Minibinder variants against the ubiquitin-like domain of Xenopus laevis Transmembrane and ubiquitin-like domain-containing protein 1

Target sequence: IHLRLKFLNDTERLVTVRLSDTIMYIKRTYFPGQELRVRLIFQGQLLRDDSQTVSSLQLRDGSVLHCHISQHAS

Starting binder sequence: SEEEARRRSAVVIFLDSNPRTRRLMEELVRVRRDPRALRRIRRRYLREQGGRMSEEEVDEMLDIWLEIGVDAFRYMRRLARQ

All structures here were modelled, and all effects on binding were predicted from them rather than measured.

1. The first candidate, with the swap A10S in binder helix 2, scored about level with its parent, the starting design. Neither could be placed reliably on the target, so there were no contacts by which to judge the added hydroxyl. The starting design remained the parent.

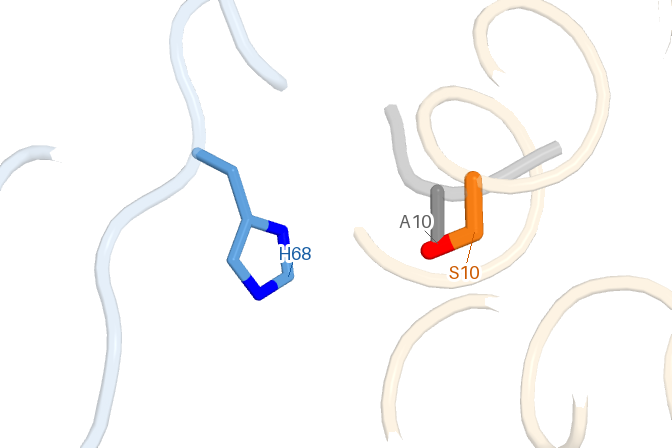
Binder swap A10S with target H68, showing the old side chain in gray, the new one in orange and the target in blue. Here and below, any dashes link polar atoms that lie close in one sampled model; the description keeps to bonds found in a majority of the models.

2. With I64V in helix 5, the candidate scored far above the parent. The binder now took up a defined position, with its V64 against target R39 and L46. Valine keeps isoleucine's branched, hydrophobic character but is one carbon smaller, which may have let the helix settle onto this surface. The swap was carried forward.

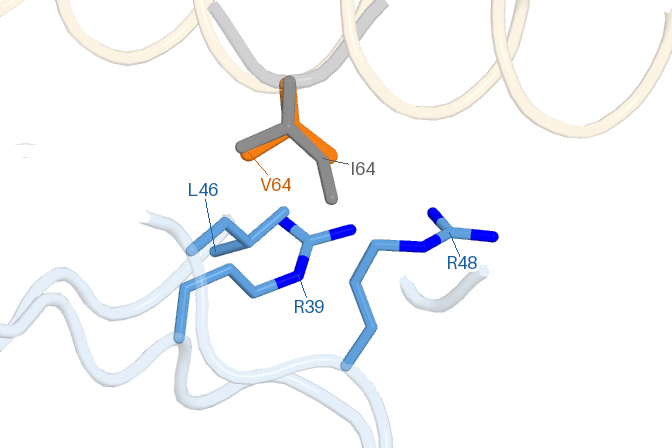
Binder swap I64V with target R39, L46 and R48.

3. I13T in helix 2 made the modelled interaction much stronger. The isoleucine had only grazed target K6 and H66, whereas threonine rested against H66. Binder T21 also gained contact with target G44, while binder F14 lost target L8. A smaller, more polar residue plausibly suited the lysine and histidine nearby. This candidate became the parent.

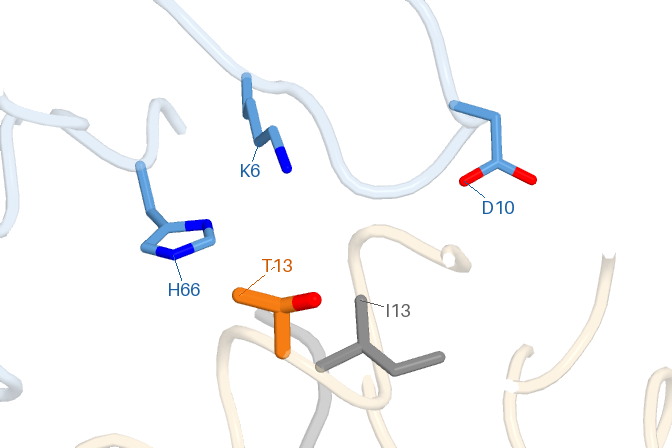
Binder swap I13T with target K6, D10 and H66.

4. E67L in helix 5 left the candidate far less likely to bind, by the model. The glutamate had lain against target H68 and S70, hydrogen bonding to S70 and the backbone of Q71. Leucine's side chain cannot make such bonds, a likely reason the binder's placement became uncertain. The swap was dropped.

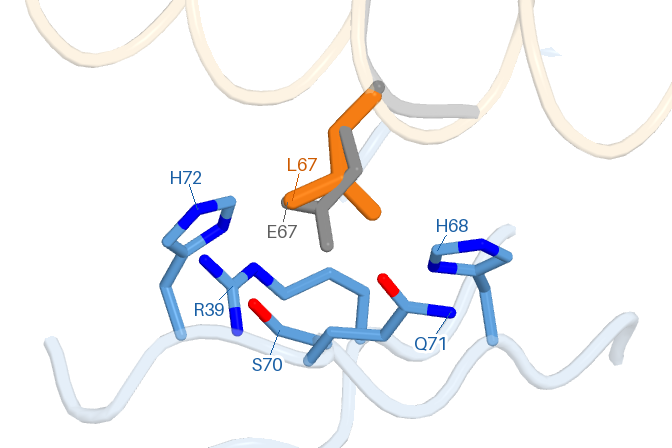
Binder swap E67L, overlaid on the parent's pose, with target R39, H68, S70, Q71 and H72.

5. At the same position, E67R scored far below the parent. Arginine touched and hydrogen bonded to target H72 instead of H68, S70 and Q71. Binder M61 gained target L46, but binder E57 lost its salt bridge to target R48. Taken with the leucine result, this suggested that the site favored glutamate's hydrogen-bond acceptors, which a longer, positive donor could not replace. Glutamate stayed.

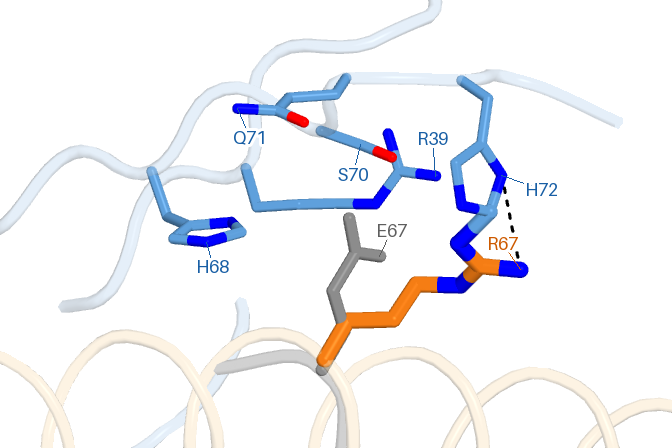
Binder swap E67R with target R39, H68, S70, Q71 and H72.

6. Y75V in helix 5 left the modelled interaction essentially unchanged. Tyrosine had leaned on target L8 and N9, while the shorter valine only brushed L8. The aromatic ring therefore seemed to contribute little at this target loop. The parent was retained.

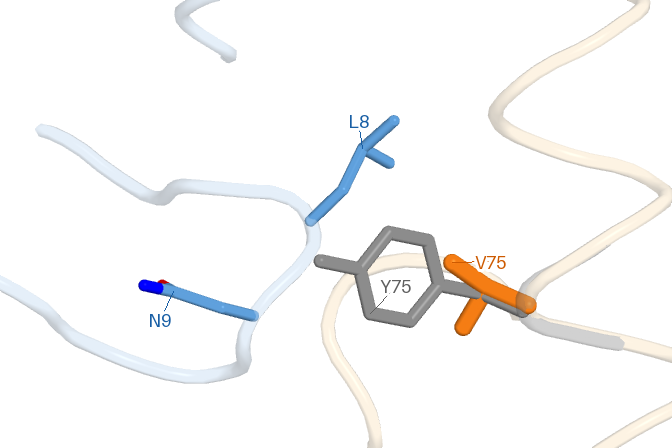
Binder swap Y75V with target L8 and N9.

7. The candidate carrying S17N in helix 2 scored far below the parent. Serine had sat at the fringe of target Q43 and G44, and asparagine made no lasting contact. Binder N18 shifted its hydrogen bond from the backbone of target Q43 to that of G44, and binder T21 lost target G44. New contacts from binder A10 to target K6 and binder F14 to target G44 did not compensate. The larger side chain may have disturbed the fit around this turn, and it was not kept.

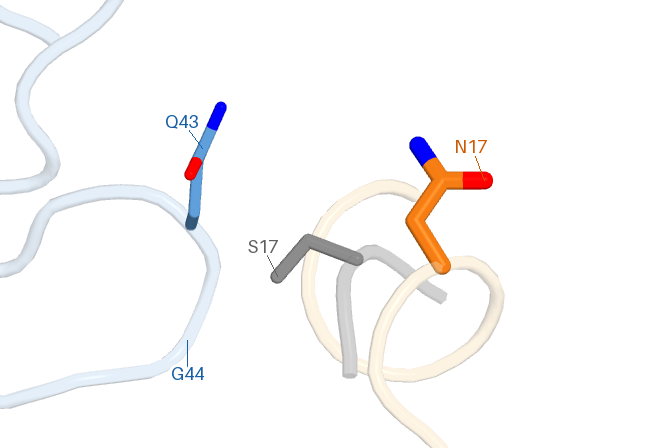
Binder swap S17N with target Q43 and G44.

8. M53W in a loop and W65S in helix 5 together made the modelled interaction much weaker. Binder M53 had contacted target R48, and binder W65 had spread across target I41, G44, Q45 and L46. The candidate had no dependable placement. Losing the broad indole surface was a plausible cause, but the added bulk in the loop could not be excluded. Neither swap was kept.

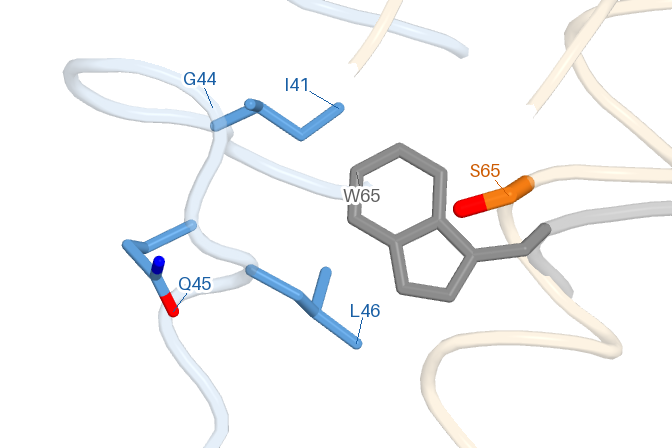
Binder swap W65S with target I41, G44, Q45 and L46.

9. By the model, F14M in helix 2 made binding far less likely. Methionine still met target I41 and H66, but binder N18 lost its bond to target Q43, binder T21 lost target G44, and binder W65 lost target Q45. Binder Y75 gained a hydrogen bond to target D10. The rigid ring may have seated the surrounding interface in a way a flexible chain could not. The parent stood.

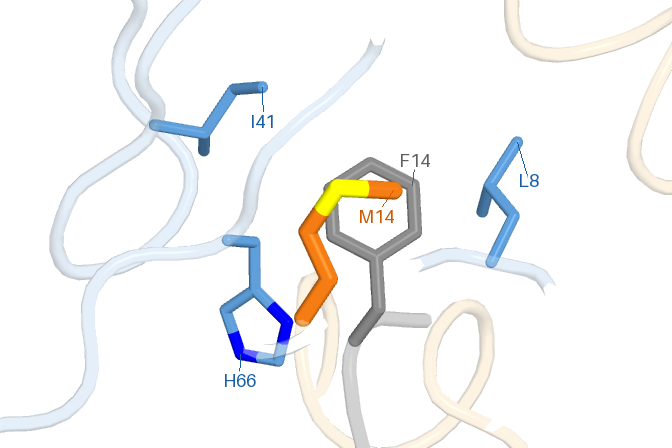
Binder swap F14M with target L8, I41 and H66.

10. Combining A10S and Y75R gave a candidate that scored above the parent. Serine kept alanine's backbone hydrogen bond to target D10, gave up the packing there, and added a bond to the backbone of target F7. Arginine lay against target L8 and N9, as tyrosine had. Binder F14 and D71 gained target L8, and binder M61 gained target R48. Neither swap could be credited separately, since A10S had been tried alone only on a different parent. Both were carried forward.

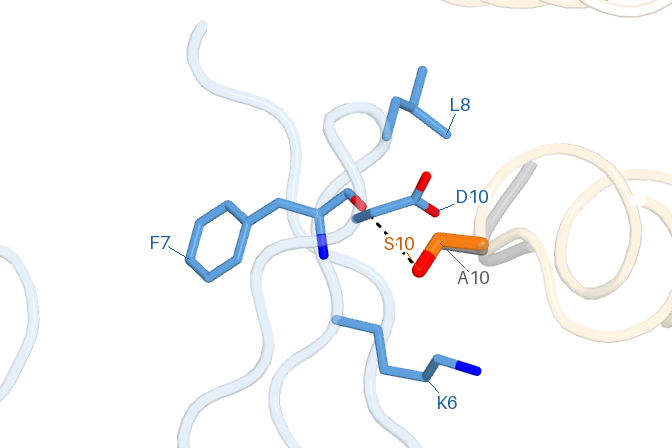
Binder swap A10S with target K6, F7, L8 and D10.

11. S10W scored far below the new parent. Tryptophan contacted target K6, F7, L8, H66 and C67, exchanging serine's bond to the F7 backbone for bonds to the K6 and C67 backbones. Although further hydrogen bonds appeared nearby, binder V11, F14 and D71 all lost target L8. The bulky ring apparently made its contacts at its neighbors' expense. Serine was retained.

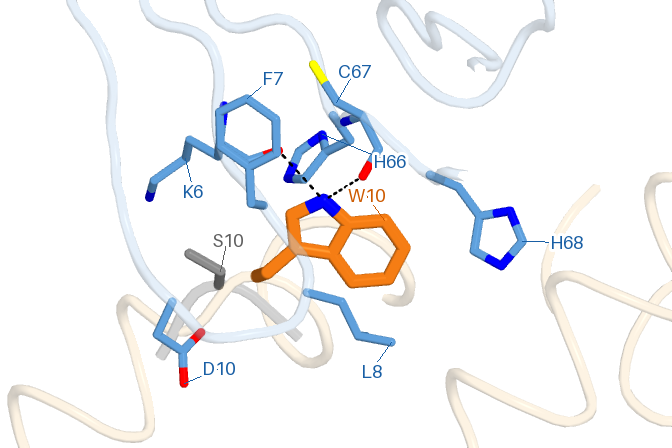
Binder swap S10W with target K6, F7, L8, D10, H66, C67 and H68.

12. With E60W and I68A, both in helix 5, the modelled interaction became much weaker. Binder E60 had only skimmed target S74, while binder I68 had rested on target H68. The candidate found no well-defined position. Added bulk, lost hydrophobic contact or both could have been responsible, and the pair was discarded.

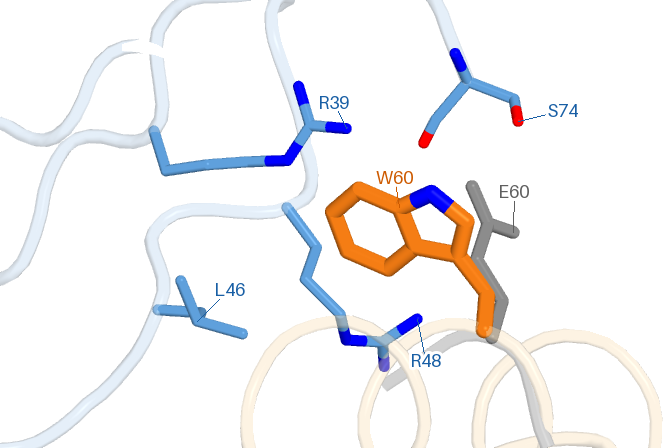
Binder swap E60W, overlaid on the parent's pose, with target R39, L46, R48 and S74.

13. The candidate with T13S and F14Y was far less likely to bind, by the model. In this parent, threonine had lightly touched target K6 and H66, and serine kept only the faint H66 contact. Tyrosine held target L8 and H66 but not I41. Binder S10 lost its bonds to target F7 and D10, and binder V11 lost target L8. This comparison could not separate the swaps, and neither was kept.

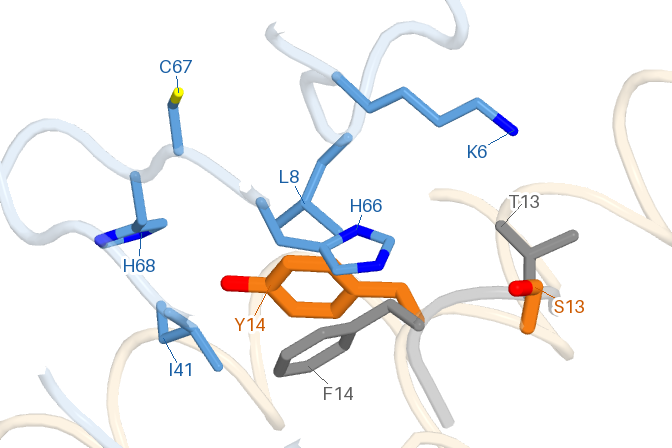
Binder swaps T13S and F14Y with target K6, L8, I41, H66, C67 and H68.

14. T13D with M53L scored on a par with the parent. Aspartate formed a salt bridge with target K6 and sat more closely against H66, while leucine had less contact with target R48 than methionine had. The effects may have cancelled, or both may have been small. The parent was unchanged.

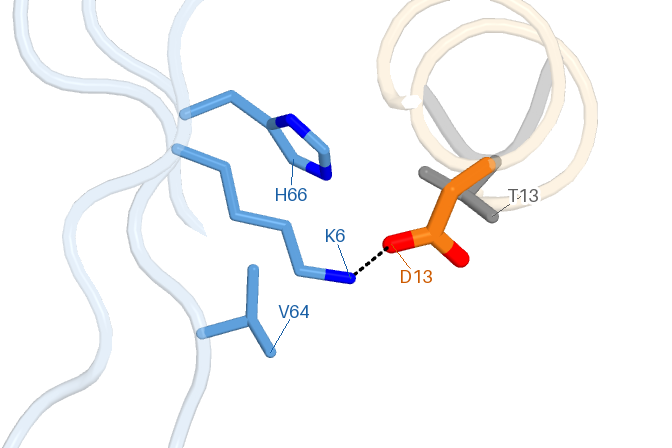
Binder swap T13D with target K6, V64 and H66.

15. F14P weakened the modelled interaction greatly. Proline touched target L8 and H66, with a backbone hydrogen bond to H66, but missed I41. Binder S10 lost its hydrogen bonds and binder V11 lost target L8, despite gains elsewhere such as a salt bridge from binder E60 to target R48. Proline lacks phenylalanine's reach and may also have distorted helix 2. The swap was set aside.

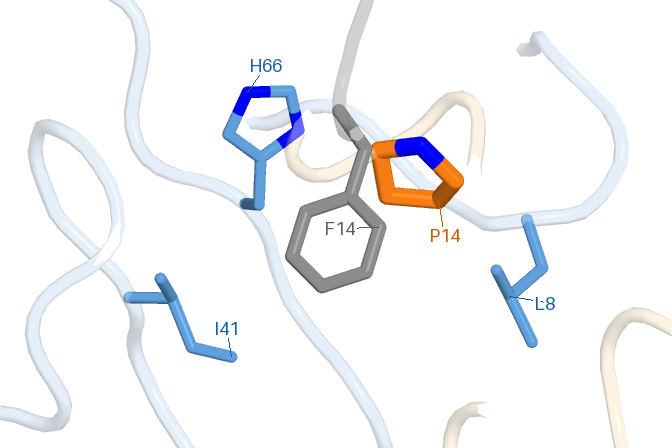
Binder swap F14P with target L8, I41 and H66.

16. E57D and E60N in helix 5 left the candidate about as likely to bind as the parent, by the model. Aspartate turned a marginal contact with target R48 into a salt bridge, while asparagine gave up a faint contact with target S74. As with candidate 14, a pair of swaps that added a salt bridge brought no net benefit, and the parent stayed.

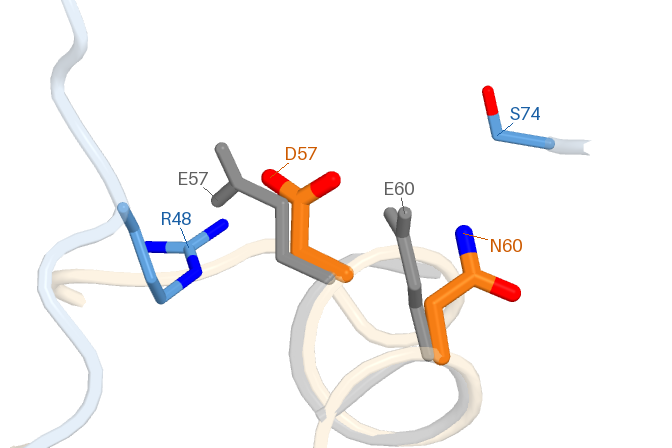
Binder swaps E57D and E60N with target R48 and S74.

17. On its own, F14Y scored far below the parent. The ring again kept target L8 and H66 but lost I41. Binder S10 and N18 lost their bonds to the backbones of target F7 and Q43, and binder V11 lost target L8, though binder E60 gained a salt bridge to target R48. The hydroxyl probably fitted poorly in this largely hydrophobic site. The swap was enough to account for candidate 13's decline, and was dropped.

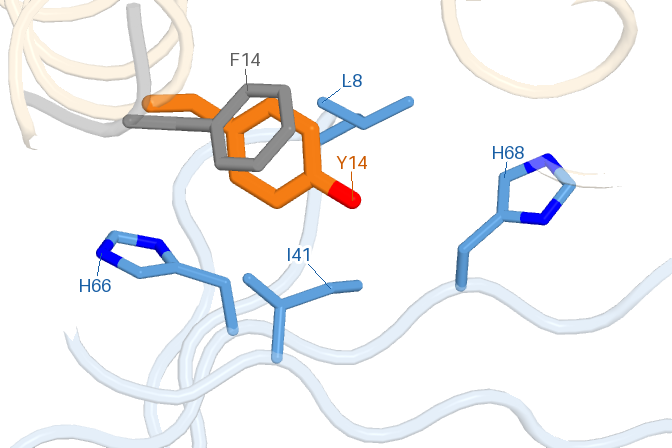
Binder swap F14Y with target L8, I41, H66 and H68.

18. After S17L, the modelled interaction was much weaker. Serine's light contact with target Q43 and G44 disappeared, and binder D71 gained packing against target H68. These small changes did not explain so large a drop, though the asparagine and leucine results together suggested limited room. Serine stayed.

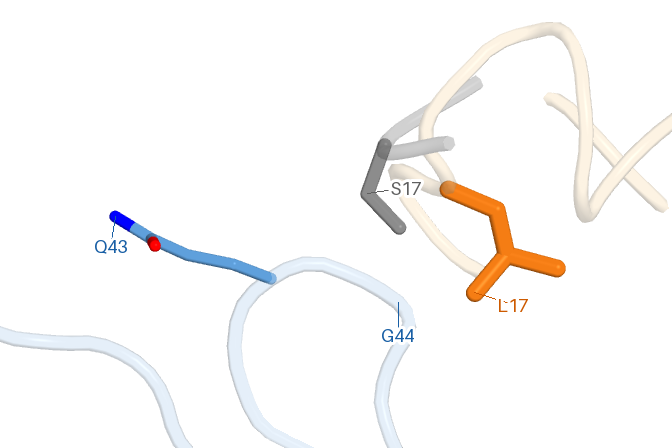
Binder swap S17L with target Q43 and G44.

19. V11L in helix 2 with D71H in helix 5 scored far below the parent. Leucine only grazed target L8, where valine had fitted closely. Histidine kept contact with target L8 but lost aspartate's hydrogen bond to target H68. Binder S10 also lost its bonds, and binder T21 lost target G44. Gains including a salt bridge from binder E60 to target R39 did not compensate. Either swap could have been responsible, and neither was kept.

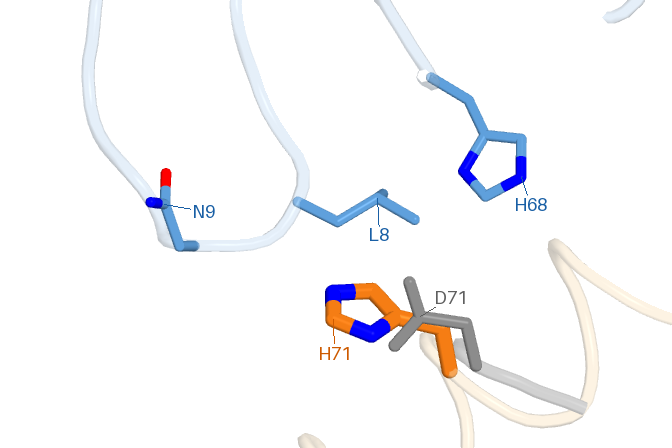
Binder swap D71H with target L8, N9 and H68.

Candidate 10 was the best overall. It carried A10S, I13T, I64V and Y75R, scored far above the starting design and had a confidently predicted interface.

Final binder sequence: SEEEARRRSSVVTFLDSNPRTRRLMEELVRVRRDPRALRRIRRRYLREQGGRMSEEEVDEMLDVWLEIGVDAFRRMRRLARQ

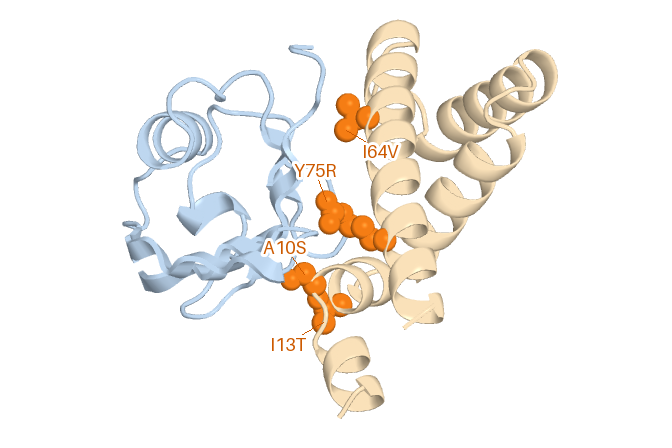
The final complex, with the target in pale blue, the binder in pale orange and side chains that differ from the start as orange spheres.

The predictions favored a binder whose helices 2 and 5 covered target L8, I41, L46, H66 and H68. On the binder, position 14 needed phenylalanine over methionine, tyrosine or proline. Valine at 64 and threonine at 13 each did far better than isoleucine, and aspartate at 13 was tolerated in a paired swap. Binder V11, W65 and I68 supplied hydrophobic contacts, and D71 a hydrogen bond to target H68, although none of these was tested alone.

Around that center, the predictions favored well-placed polar groups: binder E67 bonding to target S70 and Q71, and small serines at binder 10 and 17, the latter beside the contacts of binder N18 and T21 with the target's Q43–G44 turn. Binder 75 was permissive, and the paired swaps that added salt bridges from binder 13 or 57 made little difference. By the model, the things to avoid were bulk at binder 10 or 17, a hydrophobic or positive residue at 67, and any of the tested replacements for F14.